# Reshaping a minibinder against a monooxygenase

The surface this binder covers on its target, a monooxygenase, is a patchwork of helices, strands and loops, with several arginines beside a group of hydrophobic side chains. The binder is a helical miniprotein of 67 residues.

Target sequence: MNANSTNSGTTTADTLPSPGDAAQLRHVLGHVPTSVTIVTALSRGLPIGVTVGSFSSVSLDPPLVNFFIDRSSTTWPRLNESSTFTVNVLGMDHAHLCRSFSRRGADRFEGVDWQPSPSGNPVLSEAIAALDCSRYKVDIIGDHIQVVGRVESMQLQNAGLPLVFYRGDFLRLGCGPESSRQAGEA

Starting binder: MSSNEPLTPEQNAELDRLLERVFALHERAGPALARKVDAVLAHKALYHEGGSARAIRQFREFLAKHE

This is the structural model for those sequences.
């Protein structure tokens, strides 16, 4: 048998994704379940927010988190004006908030209930968790900006399962072990 | 052809018009189509960040298929 490169391999070579093809890369990456968050801040006293799927932990000591935003984002310049931001973790029933923050040329906060964080940033009343951060580091990495925040305060609110995006759609997570538990007396 | 260039004013105006049509479609859609609209909006927000020519193309194709 000749070297594998001469085998016109009918299945393996034709189906292998290429990282140089952005559409194929996105297709493969879509198999990683993605949390849905709204990053909020104040810009010149006005609330701003943007939907982010790249939120993750960076460090426990110091307590660091990060997200990535496109270098071409029209929201990033306004977000960058603030030295603080809040990460709002969305629950499974909150896809409508994702829609609200997809709007252009309109007030994204219209009809959105929120309270200020200790830093003054919008904490969305429906979020299941909020992390109030000071900006720690900002780097340009490829076609994105990495924003690292130091967690200054955090809270859990509203019991619920997270909103998850997977392969181009929202998932409804299955019932956990607690879903069969009967409602008990307090 | 460059995927990372800022949109021209004309391209931004087109994106705005496309988004208005997508939101209008959501308002009149039955449950199955409404879920597809939510997904295409979320996909743009999460993965197609740049307001790019690709995002414009994706919305055009979505509307052509579902409008």
């Amino acid at each position: 048998m000749n070297a594998n490169s001469t085998n016109s391999g009918t299945t393996t070579a034709d189906t292998l994704p290429s990282p140089g093809d952005a559409a194929q890369l996105r297709h493969v990456l879509g198999h990683v379940p993605t949390s849905v968050t709204i990053v909020t801040a104040l810009s010149r006293g006005l609330p701003i927010g943007v939907t982010v799927g790249s939120f993750s932990s960076v460090s426990l000591d110091p307590p660091l988190v990060n997200f990535f935003i496109d270098r071409s984002s029209t929201t990033w310049p306004r977000l960058n004006e603030s030295s603080t931001f809040t990460v709002n973790v969305l629950g499974m029933d909150h896809a409508h908030l994702c829609r609200s923050f997809s709007r252009r040329g309109a007030d994204r906060f219209e009809g959105v209930d929120w309270q200020p964080s200790p830093s003054g940033n919008p904490v969305l009343s429906e979020a299941i968790a909020a992390l109030d951060c000071s900006r720690y580091k900002v780097d340009i990495i490829g076609d994105h900006i990495q924003v690292v925040g130091r967690v200054e305060s955090m809270q859990l609110q509203n019991a619920g399962l997270p909103l998850v995006f997977y392969r181009g759609d929202f998932l409804r997570l299955g019932c956990g072990p607690e879903s069969s538990r009967q409602a008990g007396e307090a | 052809m460059s995927s990372n260039e800022p949109l021209t004013p004309e391209q931004n105006a087109e994106l705005d018009r496309l988004l208005e049509r997508v939101f209008a479609l959501h308002e009149r859609a039955g449950p199955a189509l409404a879920r597809k609209v939510d997904a295409v909006l979320a996909h743009k927000a999460l993965y197609h960040e740049g307001g790019s020519a690709r995002a414009i193309r994706q919305f055009r194709e979505f509307l052509a298929k579902h409008e």

All structures and binding effects here are computed estimates that experiments would have to confirm. Each trial mutates the baseline, meaning the best binder so far, and is compared with it.

## p.Ala42Phe and p.Leu46Ile

Which word fits binding after p.Ala42Phe and p.Leu46Ile: stronger or weaker? Neither; it is predicted to be about equal.

Both mutations lie in helix 2. The larger Phe42 keeps alanine's contacts with target Phe165 and Phe170 and also reaches Val36 and Thr51, while Ile46 keeps target Phe165 but loses Val52. Gains and losses may cancel, and the baseline stays.

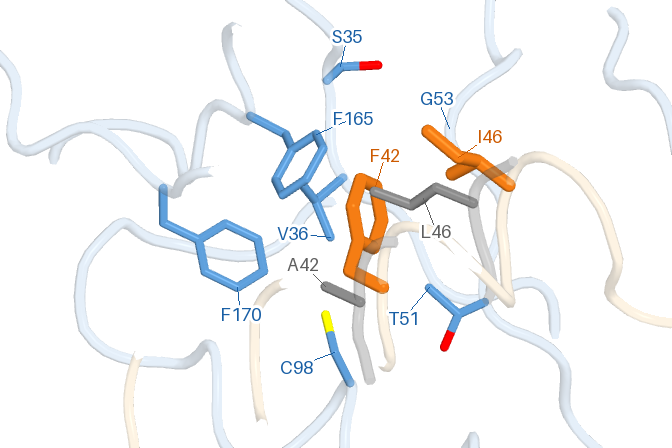
p.Ala42Phe and p.Leu46Ile, with old side chains in gray, new ones in orange, and target residues including Val36, Thr51, Phe165 and Phe170 in blue. Here and below, any dashes link polar atoms that lie close in one sampled model; a bond that most other predictions lack is treated as absent in the text.

## p.Phe23Tyr and p.Arg54Tyr

Are p.Phe23Tyr and p.Arg54Tyr likely to make the binder stickier toward the target? Yes, it is predicted to be stickier.

In helix 1, Phe23 rests against target Arg99, Ser102 and Arg103. Tyrosine adds a hydroxyl and hydrogen-bonds to the backbone of both arginines. In helix 3, Tyr54 lies against target Arg26, replacing a positive charge that sat close to another. Either mutation could be responsible, and both are carried forward.

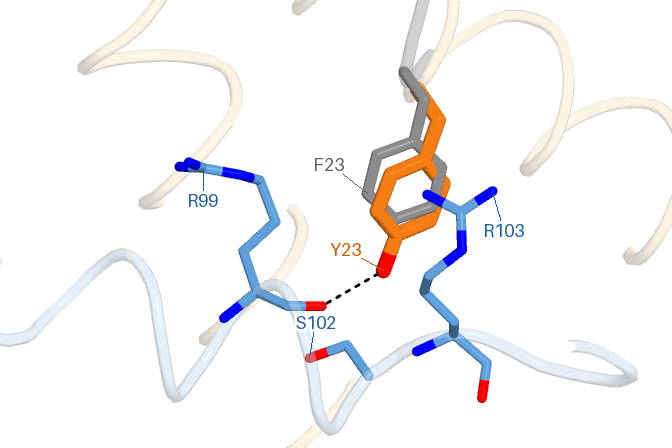
p.Phe23Tyr beside target Arg99, Ser102 and Arg103.

## p.Leu19Met

Does p.Leu19Met cost us anything in binding? No, the design gains predicted binding.

At this helix 1 position, leucine and methionine both touch target Arg104, so the contacts alone do not explain the gain. The unbranched, flexible methionine may simply fit better. Met19 joins the baseline.

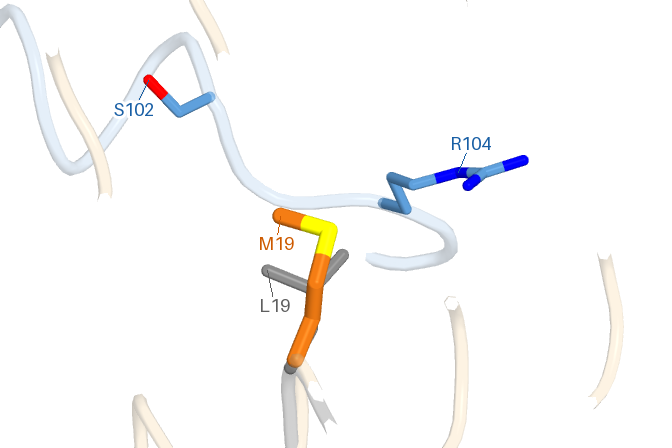
p.Leu19Met with target Ser102 and Arg104.

## p.Leu15Asp

After p.Leu15Asp, how well does this binder bind? Less well than before, according to the prediction.

Leu15, in helix 1, leans on target Arg104. Aspartate makes a salt bridge instead, and the binder's Met19 loses its contact with that arginine. Arginine has a hydrocarbon stem as well as a charged tip, and nonpolar cover here appears worth more than another charge pair. Leu15 stays.

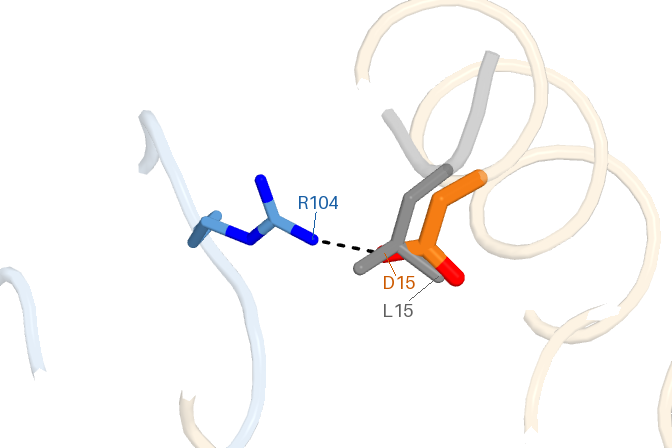
p.Leu15Asp next to target Arg104.

## p.Tyr23Thr and p.His26Asp

Does the variant with p.Tyr23Thr and p.His26Asp gain or lose affinity against the baseline? It loses predicted affinity.

The short Thr23 makes no lasting contact, giving up tyrosine's packing and hydrogen bonds with target Arg99 and Arg103. One turn along helix 1, Asp26 trades histidine's hydrogen bond and packing with target Arg99 for a salt bridge. The missing tyrosine is a plausible cause, but either mutation may contribute. Neither is kept.

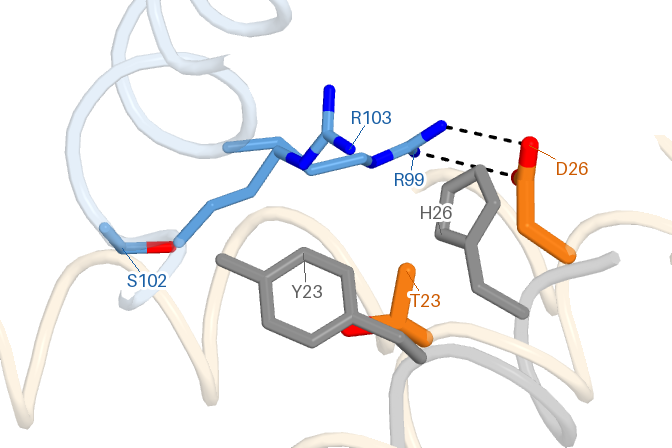
p.Tyr23Thr and p.His26Asp with target Arg99, Ser102 and Arg103.

## p.Asn12Glu and p.Lys44Phe

Do p.Asn12Glu and p.Lys44Phe disrupt association with the target? No, they are predicted to promote it.

Both positions face target Arg104. In helix 1, Glu12 turns a hydrogen bond into a salt bridge. In helix 2, Phe44 removes a positive charge near the arginine and lays an aromatic ring against it. Both changes suit a cationic partner, though their shares cannot be separated here. They enter the baseline together.

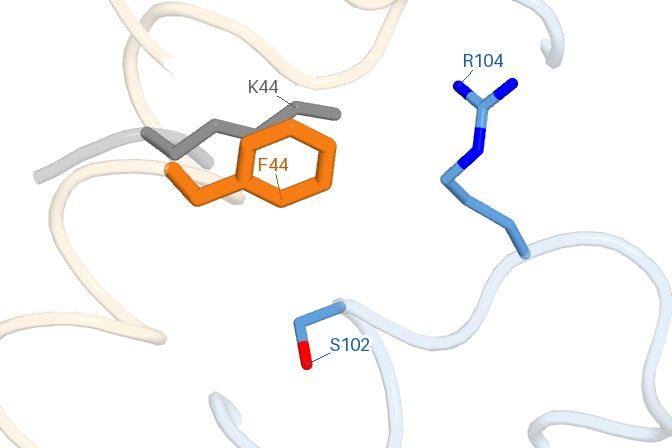
p.Lys44Phe beside target Ser102 and Arg104.

## p.Phe44Asn

Is binding stronger or weaker with p.Phe44Asn? It is computed to be weaker.

The smaller, polar asparagine loses the ring's contact with target Arg104 and finds no stable replacement. Since asparagine is also uncharged, this suggests that phenylalanine contributes through its own packing, beyond removing lysine's charge. Phe44 stays.

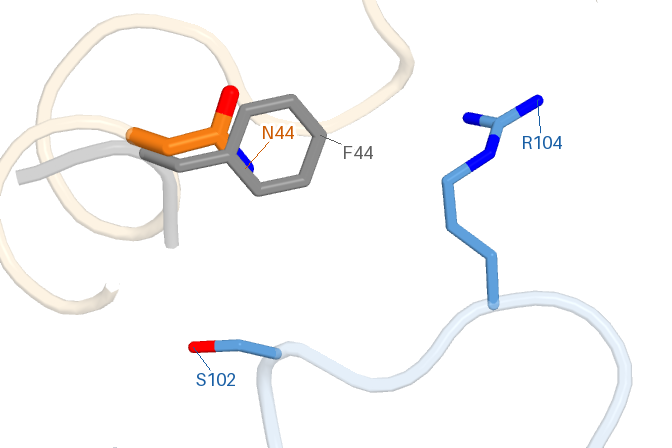
p.Phe44Asn with target Ser102 and Arg104.

## p.His43Trp

Should p.His43Trp make the binder stickier? No, binding is expected to be essentially unchanged.

Histidine at this helix 2 position already touches target Phe165, and tryptophan does the same. The larger ring finds no additional steady partner, which may be why it adds nothing. The baseline keeps His43.

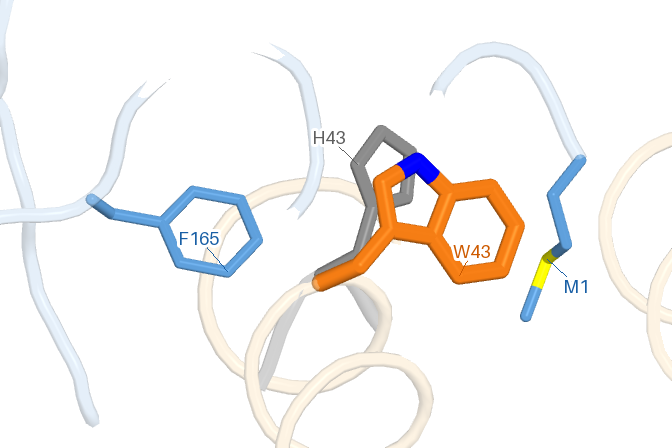
p.His43Trp with target Met1 and Phe165.

## p.Arg35Trp and p.Ala45Leu

Is there a cost to p.Arg35Trp and p.Ala45Leu? Yes, a great deal of predicted binding is lost.

In helix 2, Trp35 gives up a salt bridge with target Asp169 and rests on Phe170 and Arg172. Leu45 adds target Cys98 and Phe101 to alanine's partners, Thr51 and Ser102, while the binder's Phe44 comes away from target Arg104. Leucine may be crowding a tight spot, although the lost salt bridge could matter too. Both mutations are dropped.

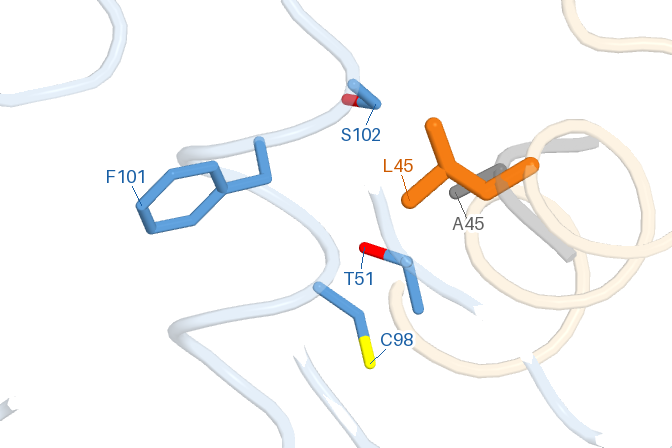
p.Ala45Leu among target Thr51, Cys98, Phe101 and Ser102.

## p.Tyr47Gln

How well does the binder hold on after p.Tyr47Gln? In the prediction, less well than before.

Tyr47, at the end of helix 2, sits against target Phe165, whereas glutamine only grazes target Asp70. The binder's His48 picks up contacts with target Ile69 and Asp70, but these apparently cannot replace the pairing of two aromatic rings. Tyr47 is retained.

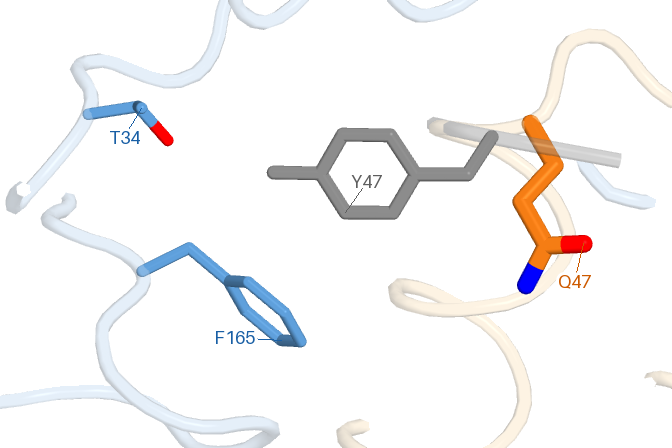
p.Tyr47Gln near target Thr34 and Phe165.

## p.Glu49Asp

Compared with the baseline, is affinity gained or lost through p.Glu49Asp? Computed affinity is gained.

This loop residue hydrogen-bonds to the target loop from Ser73 to Thr75 and forms a salt bridge with target Arg108. Aspartate keeps those partners with a side chain one carbon shorter. Meanwhile, the backbone of binder Glu12 and Gly50 gains hydrogen bonds to target Arg104, and Phe44 reaches target Ser102. The shorter acid may let the binder settle more snugly. Asp49 is carried forward.

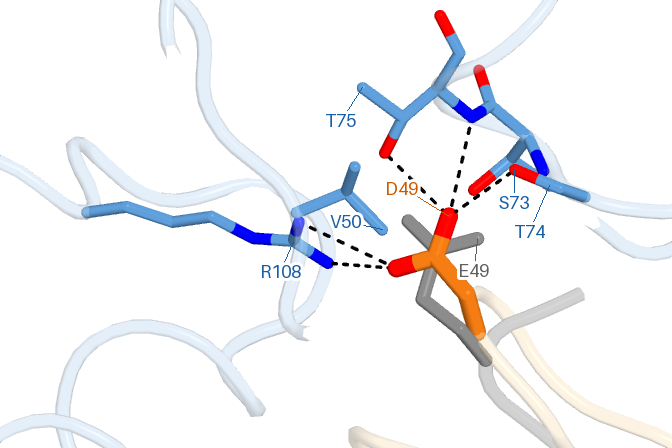
p.Glu49Asp with target Val50, Ser73, Thr74, Thr75 and Arg108.

## p.His26Arg

Does p.His26Arg disrupt the association? No, the modelled association is about the same.

The binder's new arginine still lies against target Arg99, but it loses histidine's hydrogen bond and brings like charges together. The contacts do not show why this is tolerated; perhaps flexible side chains and nearby water soften the repulsion. His26 stays.

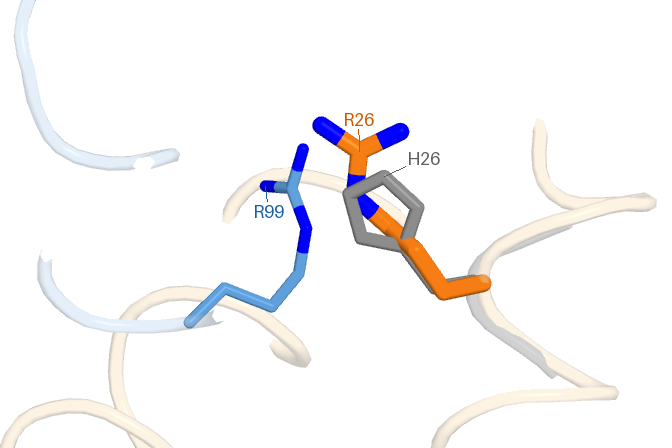
p.His26Arg beside target Arg99.

## p.Leu46Val and p.Gly50Arg

Stronger or weaker: which describes binding with p.Leu46Val and p.Gly50Arg? Weaker, and by a large predicted margin.

The shorter Val46 keeps target Phe165 but exchanges Thr51 and Val52 for Thr34. In the binder's loop, Arg50 loses glycine's backbone hydrogen bond to target Arg104 and places a positive charge near target Arg26. The whole binder shifts on the surface. Lost packing, added bulk and repulsion could all play a part, and neither mutation is kept.

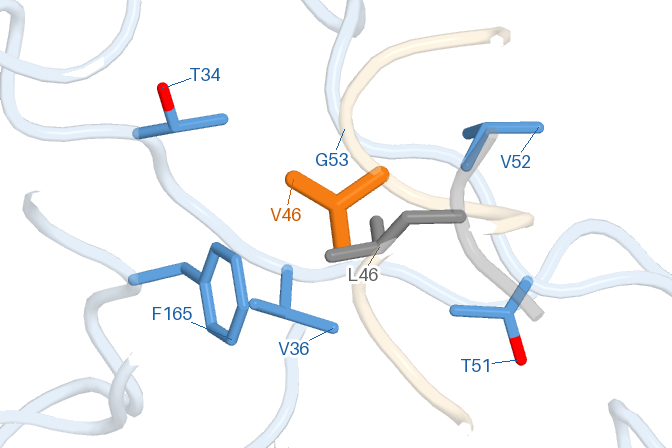
p.Leu46Val with target residues including Thr34, Thr51, Val52 and Phe165.

## p.His26Glu

Is p.His26Glu likely to give a stickier binder? No, it is predicted to be less sticky.

Glutamate stays against target Arg99 and replaces the hydrogen bond with a salt bridge. However, binder Asp38 loses touch with target Ala95, and binder Leu41 with target Ser102. Given that arginine is tolerated here, charge pairing seems to matter less than the surrounding fit. His26 remains.

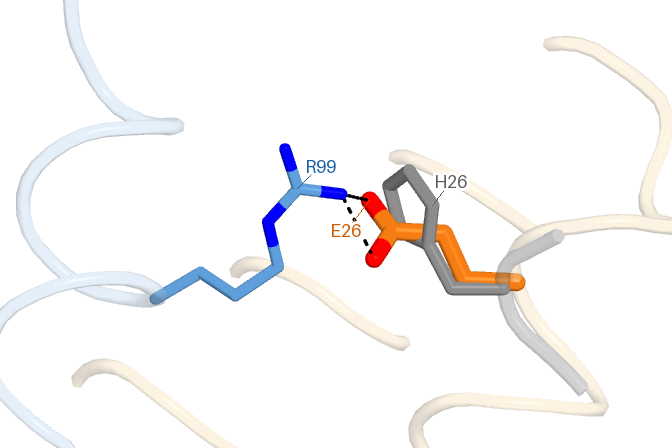
p.His26Glu next to target Arg99.

## p.Ala45Ile and p.Tyr54Asp

Do p.Ala45Ile and p.Tyr54Asp cost any binding? Yes, the computed loss is large.

Ile45 touches target Thr51 and Ser102 just as alanine does, but binder Ala42 parts from target Cys98, and Phe44 from target Ser102. Asp54 swaps tyrosine's packing against target Arg26 for a salt bridge. Bulk at position 45 is again a suspect, though a second mutation again prevents a firm verdict. The baseline is unchanged.

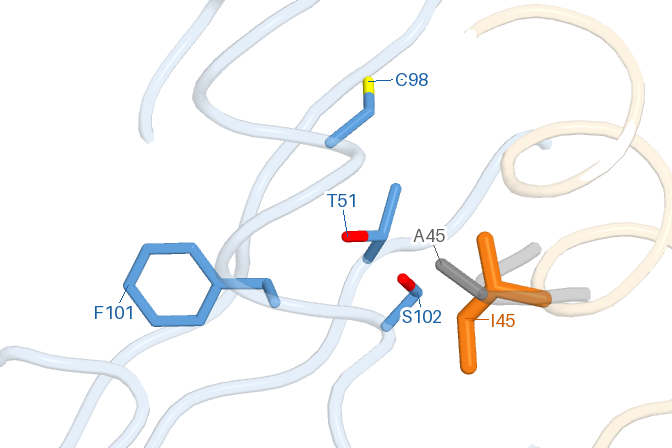
p.Ala45Ile among target Thr51, Cys98, Phe101 and Ser102.

## p.Phe44Ile

After p.Phe44Ile, how well does the design bind? Far less well than before, by prediction.

Phenylalanine lies against target Ser102 and Arg104, while isoleucine holds no steady contact. Hydrogen bonds from binder Glu12's backbone to Arg104 and from binder Tyr23 to Ser102 also vanish. With both a polar and a hydrophobic replacement falling short, the ring's reach and flat face seem to be what counts. Phe44 is kept.

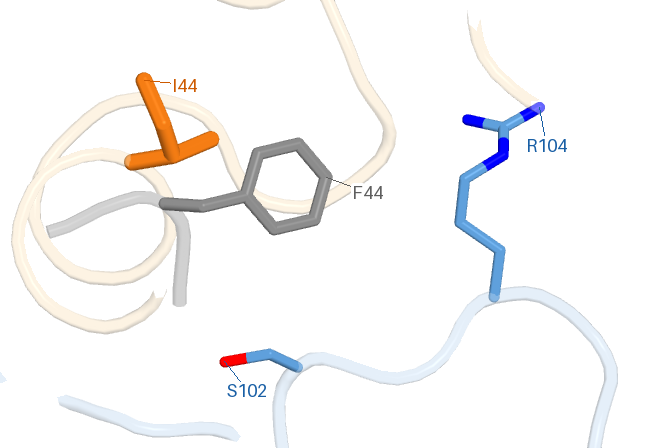
p.Phe44Ile with target Ser102 and Arg104.

## p.Leu46Ile

Does p.Leu46Ile on its own gain or lose affinity relative to the baseline? Neither; predicted affinity is conserved.

Isoleucine keeps leucine's contacts with target Thr51 and Phe165 and trades Val52 for Val36. This hydrophobic patch appears to accept either shape of an equally sized side chain. Leu46 stays.

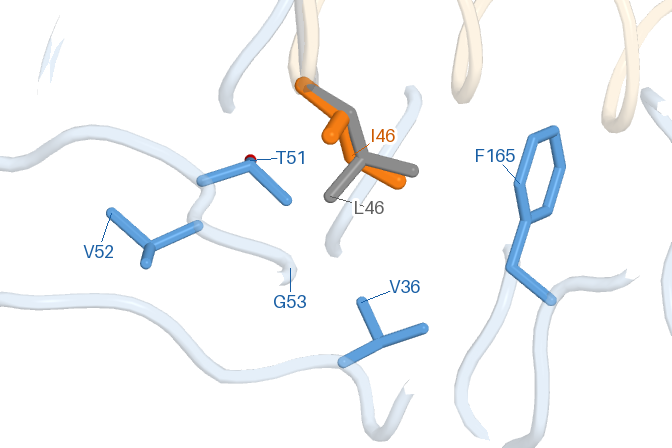
p.Leu46Ile with target Val36, Thr51, Val52, Gly53 and Phe165.

## The resulting design

The best design overall carries p.Asn12Glu, p.Leu19Met, p.Phe23Tyr, p.Lys44Phe, p.Glu49Asp and p.Arg54Tyr. It is predicted to bind far better than the starting binder, and its interface is modelled with confidence.

Final binder: MSSNEPLTPEQEAELDRLMERVYALHERAGPALARKVDAVLAHFALYHDGGSAYAIRQFREFLAKHE

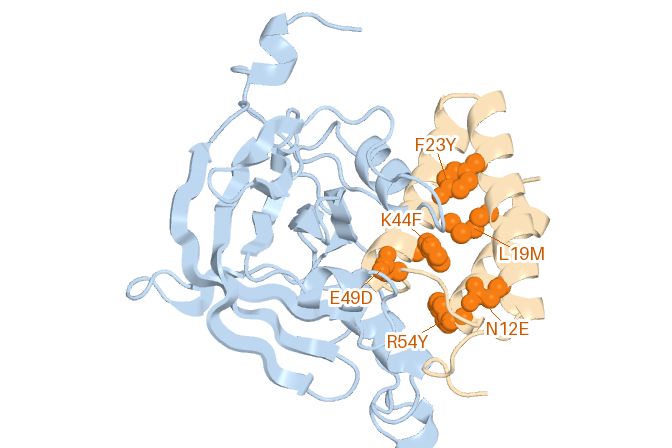
The whole final complex, with the target in pale blue, the binder in pale orange and side chains that differ from the start as orange spheres.

## What this target wants from a binder

The predictions favor surrounding target Arg104 with both acids and nonpolar surface. Binder Glu12 and Asp16 supply the salt bridges, while Leu15, Met19 and Phe44 supply the packing, with the clearest evidence for the aromatic ring at 44. Tyrosines at binder positions 23 and 54, favored as a pair, lie against target Arg99 and Arg26 respectively.

Around target Thr51 and Phe165, the favored binder has a small alanine at 45, leucine or isoleucine at 46 and an aromatic residue at 47. Larger rings at 42 and 43 bring no evident benefit. In the binder's loop, the short Asp49 suits target Ser73 to Thr75 and Arg108, while Gly50 offers its backbone to target Arg104.

The predictions argue against removing the rings at 44 and 47 and, less certainly because those mutations come in pairs, against shrinking 23, enlarging 45 or placing arginine at 50. They also discourage adding an acid merely because an arginine is near: the variants with new salt bridges at binder positions 15, 26 and 54 all have weaker predicted binding.